# Shaping a minibinder against an MpsC domain protein

An asparagine near the end of a helix, flanked by an aspartate and a methionine, was the landmark of this site. It belonged to the target, the Na+-translocating membrane potential-generating system MpsC domain-containing protein from Cyanophyceae, shown here as what may be a single domain. The binder was a helical miniprotein of 92 residues. All structures and binding effects described here were predicted, not measured.

Target sequence: MITEDLLAREFTRIIRQYYPTVGELLDGCYVKVIVSFWGKPPKRIRYVGIYCSEEIMPHIKAEKEIFREIADNMGLMQVVFLNASRLLRDPKSTLKNADPRLWLELHFIAA

Starting binder: SSELLRRARADHDRSSTRVISDFEAEGRRRGIPRRRLERLKRRHKRRLEIPMKTAENLLDAMTEDELREMTDFIPRRITRHARIMKRTLARQ

Co-folded model of the target and the binder:
Amino acid sequence: MITEDLLAREFTRIIRQYYPTVGELLDGCYVKVIVSFWGKPPKRIRYVGIYCSEEIMPHIKAEKEIFREIADNMGLMQVVFLNASRLLRDPKSTLKNADPRLWLELHFIAA
Amino acid sequence: SSELLRRARADHDRSSTRVISDFEAEGRRRGIPRRRLERLKRRHKRRLEIPMKTAENLLDAMTEDELREMTDFIPRRITRHARIMKRTLARQ
């Protein structure tokens, strides 16, 4: 069964294979495939979240067309860019309890 | 099964070769400089390869239904990319 973790790893691996310098940018990011259900009847969609620090966000966004191309060719609906530094600073966040794995990963990249 | 994916790879390679050959022939008719045409060809070859490579890399994790969905998806991506490649040439 194809899992979100397998898709995230494959996304990263394809980018490293075909666009090595862009892949190096992802070394400072956390890549997650996110599942959502939209419409009537509900249709499963999967999209890529690229979490990165405030410092590297402009460099990551400069390559957005490459990320979108790869995601589209993998059948992933879109790519969103998420500011790890802001997510960790949000006082309303329940992230540590809701997704402890993500919370930990964001700390490693937001240093 | 690996037999289904092996056939999908053979079909993909045949279709991809045809699409790239048609692109090259049309680019030459339009007078696109040889160096630029070779760069565009390499870029389009990469784009065409990704759906097939994804399926191959995920084969061990796929159910039979997922494999059939992926092998149906691959030819649709080739068709879509061929249309994009034609639009790229029209803009040259």

That asparagine, target N73, was met by binder I50 and P51 from helix 2 and by F73, R77 and H81 from helix 3. The turn between those helices lay against target M1 and I2. Each step mutated the reference, meaning the best binder up to that point.

## Step 1: R46L and L58R

Binder R46 rested against target Y18 and Y19, and L58 against target I2 and E10. With both replaced, the design was far less likely to bind, by the model, and had no reliable pose. A charge beside the nonpolar I2 may have been costly, though the mutations could not be separated.

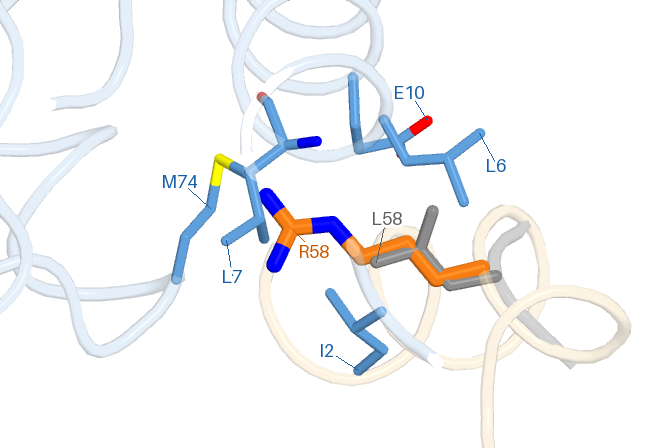
L58R, laid onto the earlier pose near target I2, L6, L7, E10 and M74, with the old side chain gray, the new one orange and target residues blue. Each close-up shows one of several predicted models, with close polar atoms joined by dashes; the text goes by what most predictions agree on, which may be fewer bonds.

## Step 2: A61D and M70W

Binder A61 made a backbone-to-backbone hydrogen bond with target M1, while M70 had no lasting contact. Predicted affinity rose, and the variant became the reference. D61 kept the bond and reached target L6, and W70 settled against target M74. Either added contact might have helped.

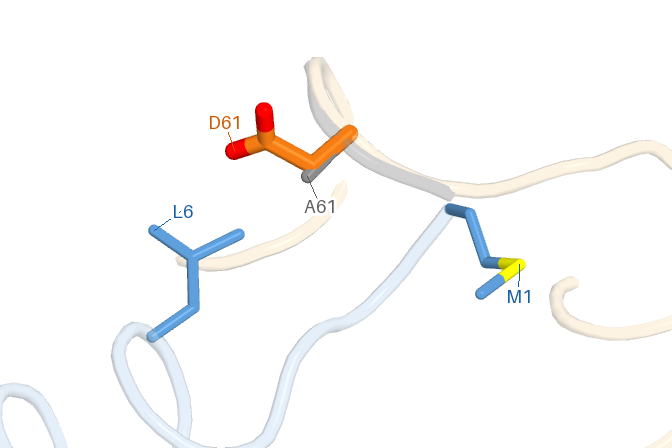
A61D beside target M1 and L6.

## Step 3: R47S, P51V and L58R

Binder R47 formed a salt bridge with target E69, P51 touched target N73, and L58 touched target I2. The calculation strongly disfavored the variant and could not place it with confidence. L58R was common to both large losses so far, but removing the salt bridge or the proline could also have mattered.

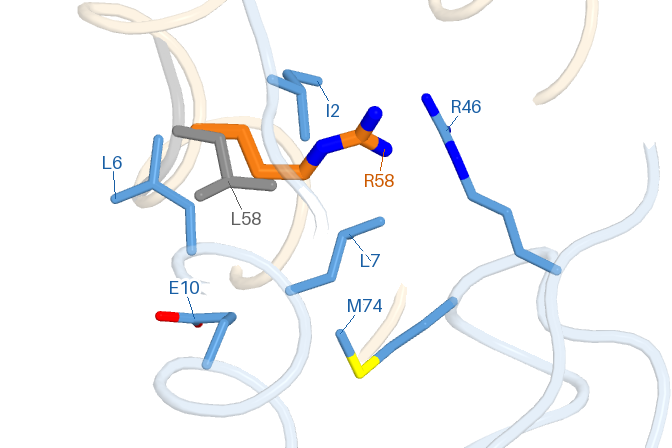
L58R, laid onto the earlier pose among target I2, L6, L7, E10, R46 and M74.

## Step 4: K53R and L58V

Binder K53 only grazed target E10 and Y18, while L58 leaned on target I2. This pair was predicted to bind more weakly. R53 stayed peripheral, V58 touched target I2 and L6, and binder R46 lost target Y19. Valine retained nonpolar contact, but its shorter, branched shape may have fitted less well.

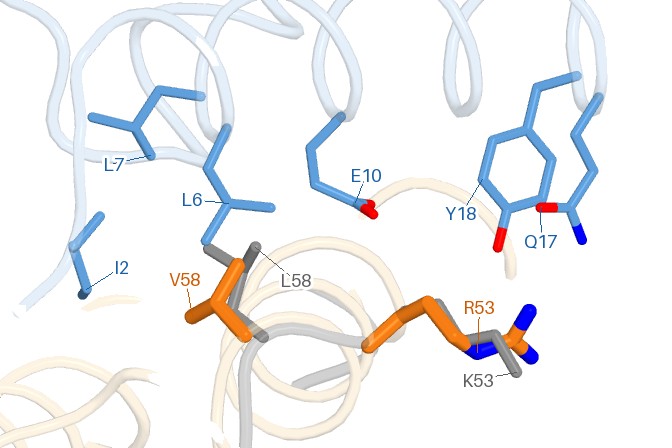
L58V and K53R with target I2, L6, L7, E10, Q17 and Y18.

## Step 5: E24D, D61Q and R77Q

Binder E24 lay away from the interface, D61 met target M1 and L6, and R77 made a salt bridge to target D72 and a hydrogen bond to target N73. Predicted affinity rose sharply, and all three mutations were carried forward.

D24 remained out of contact, Q61 kept the same partners, and Q77 held the bond to N73 without the salt bridge. The contacts did not explain so large a gain. Perhaps a neutral amide cost less to bury than a charge, at either 61 or 77.

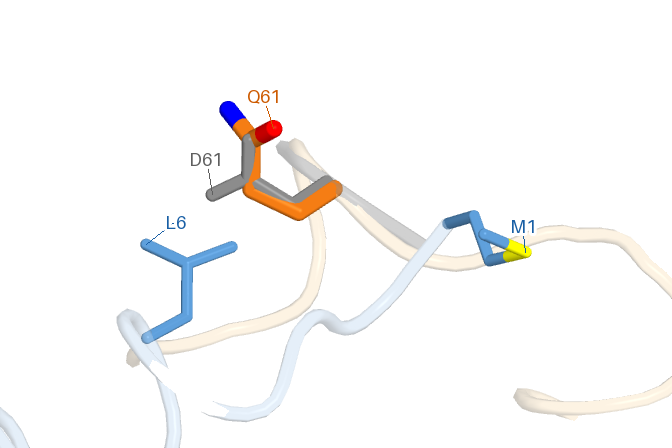
D61Q next to target M1 and L6.

## Step 6: N57I, L58I and H81S

Binder N57 hydrogen-bonded to target E10, L58 touched target I2, and H81 hydrogen-bonded to target N73. The variant was predicted to bind much worse. Both hydrogen bonds vanished and the pose shifted, with I58 moving to target T3 and L7 and binder Q61 losing its backbone bond to M1. Isoleucine cannot donate a side-chain hydrogen bond, and serine was probably too short to reach N73.

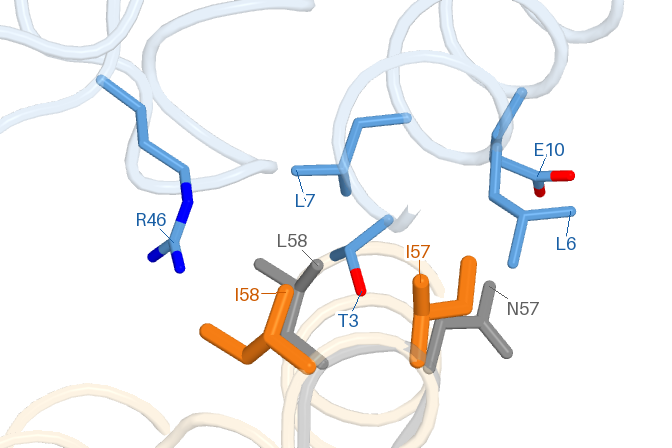
L58I and N57I near target T3, L6, L7, E10 and R46, with the old binder laid onto the new pose.

## Step 7: R46L and L58G

Binder R46 lay along target Y18 and Y19, and L58 covered target I2. By the model, binding became far less likely, and no dependable pose emerged. Glycine removes the side chain and tends to loosen a helix, although R46L, also present in step 1, may have shared the blame.

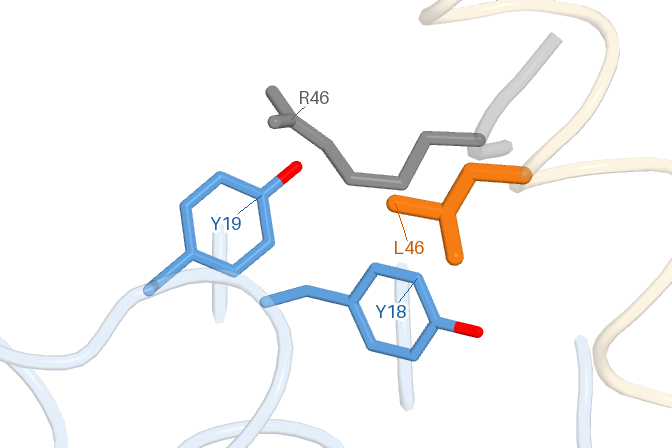
R46L beside target Y18 and Y19.

## Step 8: E49M, N57K and F73R

Binder E49 skimmed target Y18, N57 bonded to target E10, and F73 spread across target N73, M74 and G75. Predicted affinity fell steeply. M49 made no lasting contact, and K57 formed a salt bridge with E10 but came close to the positive target R13. Binder R73 retained only G75, and binder T54 lost M74. Repulsion and poorer cover of the methionine plausibly outweighed the new ion pair.

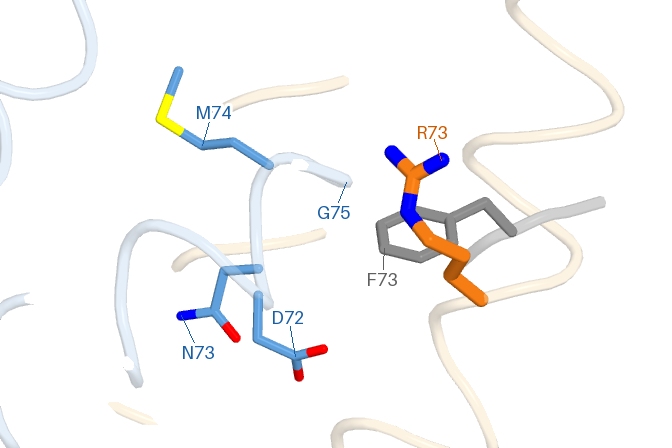
F73R against target D72, N73, M74 and G75.

## Step 9: R46Q, E49Y and I50Y

Binder R46 contacted target Y18 and Y19, E49 brushed Y18, and I50 nestled among target I14, Y18 and N73. The trio was heavily disfavored by the calculation, with no trustworthy pose. Tyrosine may have been too bulky for the isoleucine's niche, but this was not tested alone.

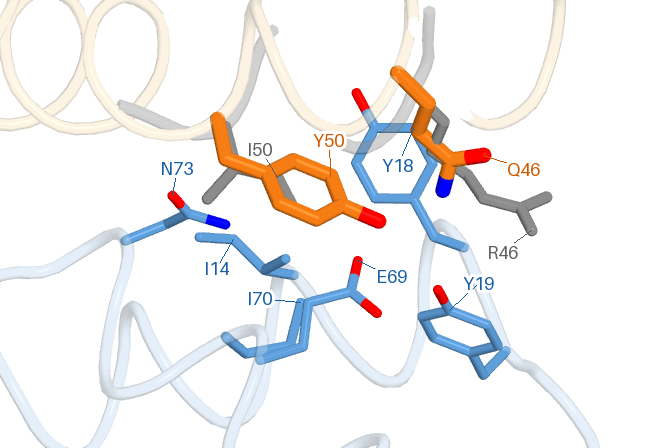
I50Y and R46Q with target I14, Y18, Y19, E69, I70 and N73.

## Step 10: K53V and H81N

Binder K53 had no persistent contact, and H81 hydrogen-bonded to target N73. The variant was predicted to bind more tightly and became the reference. V53 only skirted target E10 and Y18, while N81 preserved the bond to N73. Binder Q77 drew against N73, R43 took over the salt bridge to target E69 from R47, and R46 lost target Y19. A compact amide may have let helix 3 sit more snugly, though the valine could also have contributed.

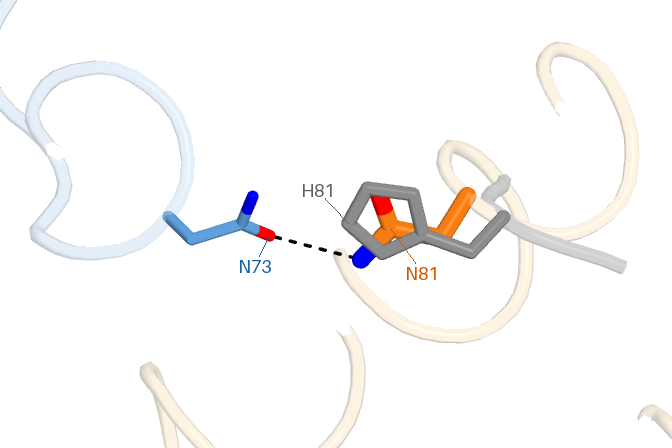
H81N beside target N73.

## Step 11: N57W and E66F

Binder N57 bonded to target E10, while E66 lay against target M1 and I2 and hydrogen-bonded to the I2 backbone. The model made this design far less likely to bind and left its pose uncertain. Phenylalanine cannot accept that backbone bond, and tryptophan may have crowded E10.

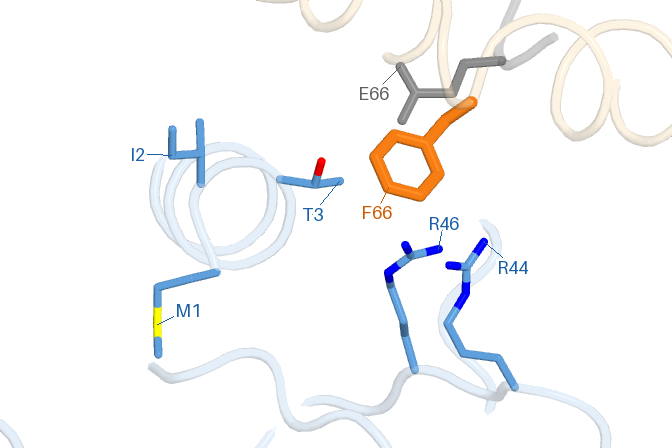
E66F near target M1, I2, T3, R44 and R46.

## Step 12: T54I, Q77R and A82K

Binder T54 touched target M74, Q77 hydrogen-bonded to target D72 and N73, and A82 was out of contact. Predicted affinity fell. Yet I54 added target E10 and I14, and R77 restored the salt bridge to D72, while K82 stayed clear. The extra contacts did not account for the loss. Together with step 5, it suggested that glutamine suited 77 better than arginine, though neither step isolated that exchange.

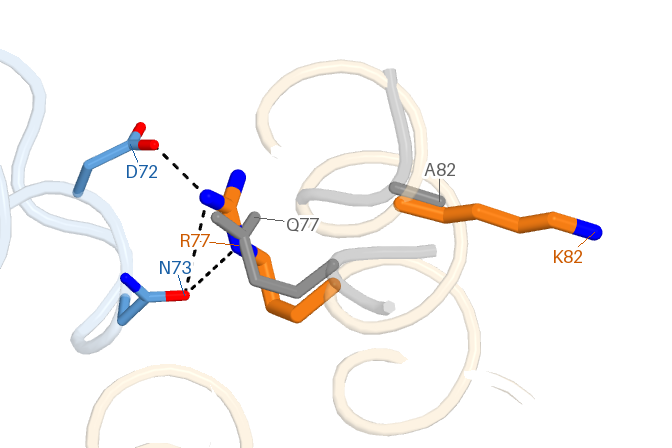
Q77R and A82K with target D72 and N73.

## Step 13: E66L and N81H

Binder E66 held the backbone of target I2, and N81 bonded to target N73. Much weaker binding was predicted, without a credible pose. Histidine at 81 had been compatible with earlier references, so suspicion fell on L66, which had no carboxylate to offer the target's N-terminal backbone.

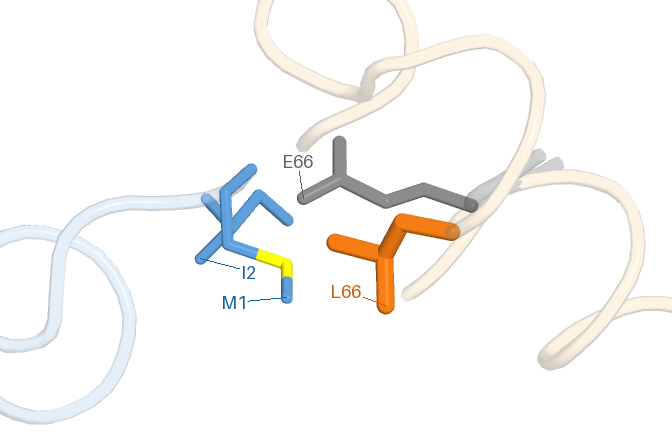
E66L beside target M1 and I2.

## Step 14: E49G, Q61Y and W70F

Binder E49 lightly touched target Y18, Q61 met target M1 and L6, and W70 rested on target M74. The calculation disfavored this combination by a wide margin and found no settled pose. Glycine may have destabilized helix 2, but the two aromatic substitutions could not be excluded.

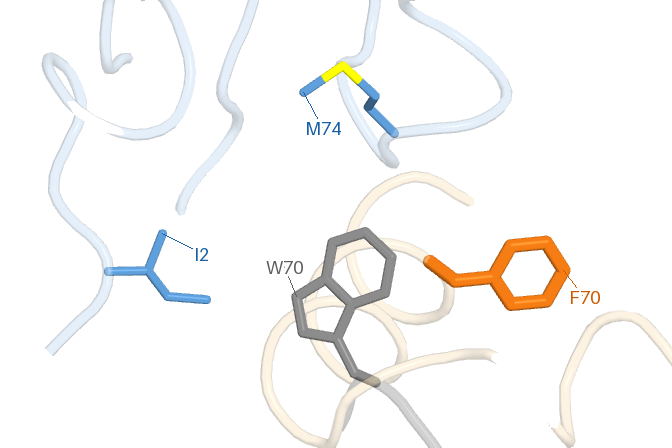
W70F, laid onto the earlier pose near target I2 and M74.

## Step 15: E66K, Q77N and I84L

Binder E66 gripped the target's N-terminus, Q77 bonded to target D72 and N73, and I84 grazed D72. The variant was predicted to bind far worse. K66 lost M1 and I2 and sat near target R44 and R46, while binder L58 and Q61 lost their holds on I2 and M1. N77 kept only its bond to N73, and L84 had no lasting contact. Charge reversal at 66 probably replaced a useful hydrogen bond with repulsion.

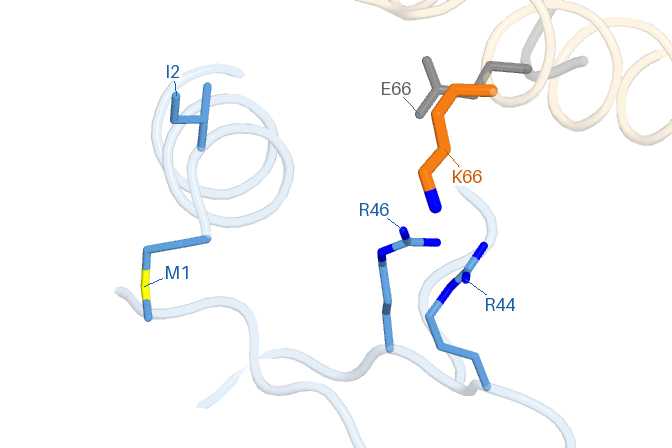
E66K among target M1, I2, R44 and R46.

## Step 16: Q61Y and I84H

Binder Q61 bonded through its backbone to target M1 and touched target L6, while I84 lay at the fringe of target D72. Predicted affinity was essentially unchanged, and the reference stood. Y61 kept both contacts, as might be expected when the hydrogen bond needs no side chain, and H84 made none. Q61Y was thus an unlikely sole cause of the loss in step 14.

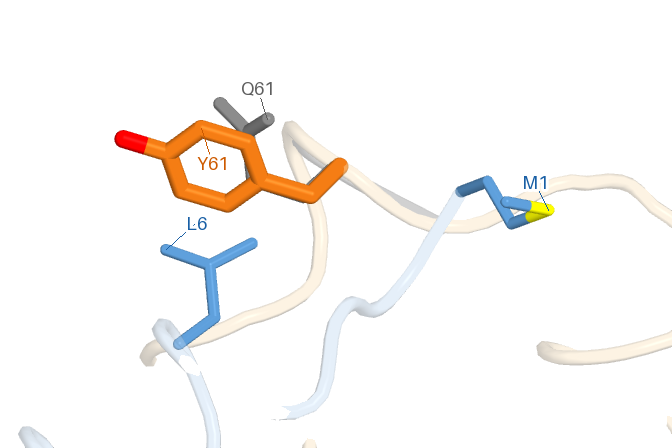
Q61Y next to target M1 and L6.

## Step 17: V53K and F73L

Binder V53 skimmed target E10 and Y18, and F73 covered target N73, M74 and G75. The design was less likely to bind, by the model. K53 made no lasting contact, L73 only brushed M74 and G75, and binder T54 lost M74. As in step 8, the flat ring seemed the better cover for this helix end, though undoing K53V may also have cost something.

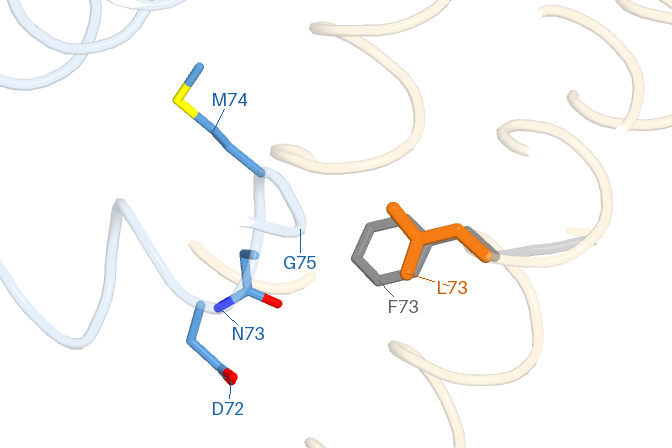
F73L against target D72, N73, M74 and G75.

## Step 18: Q61A and W70M

Binder Q61 contacted target M1 and L6, and W70 lay on target M74. With the starting residues restored, the variant was predicted to bind about as well, and the reference was kept. A61 retained the backbone bond but lost L6, and M70 merely grazed target I2. Neither larger side chain appeared essential in this background.

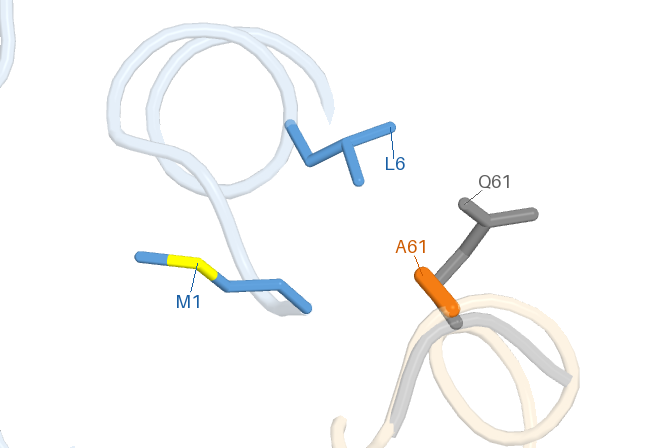
Q61A beside target M1 and L6.

## The best design

The step 10 variant was the best overall, carrying E24D, K53V, A61Q, M70W, R77Q and H81N. It was predicted to bind far better than the start, with a confidently modelled interface.

Final binder: SSELLRRARADHDRSSTRVISDFDAEGRRRGIPRRRLERLKRRHKRRLEIPMVTAENLLDQMTEDELREWTDFIPRQITRNARIMKRTLARQ

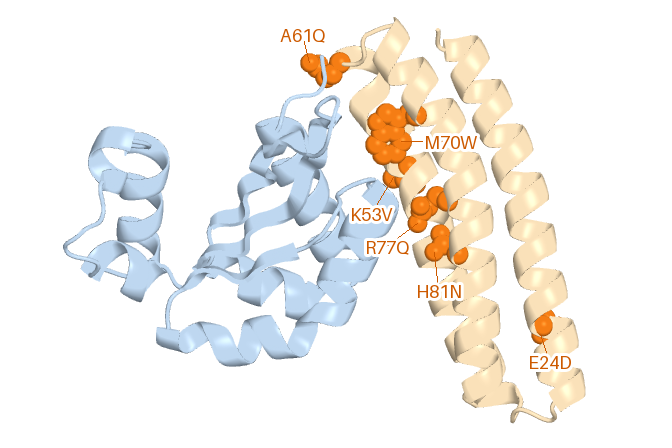
The whole final complex, with the target pale blue, the binder pale orange and side chains that differ from the start as orange spheres.

## What this target wants

Since mutations always came in groups, these preferences were inferred. Around target D72, N73 and M74, the predictions favored neutral amides at binder 77 and 81, with phenylalanine at 73 covering the helix end. At the target's N-terminus, they favored leucine at binder 58 against I2 and glutamate at 66 to accept a backbone hydrogen bond. Every variant altering either fared worse. Binder 61 worked mainly through its backbone and tolerated varied side chains, while 70 seemed to accept methionine or tryptophan.

Along helix 2, the predictions favored keeping asparagine at 57 for target E10, isoleucine at 50 for target I14 and Y18, and arginine at 46 against Y18, with another arginine near target E69. They disfavored glycine in this helix and positive charge at binder 57, 58, 66 or 73. An added salt bridge did not by itself signal better predicted binding.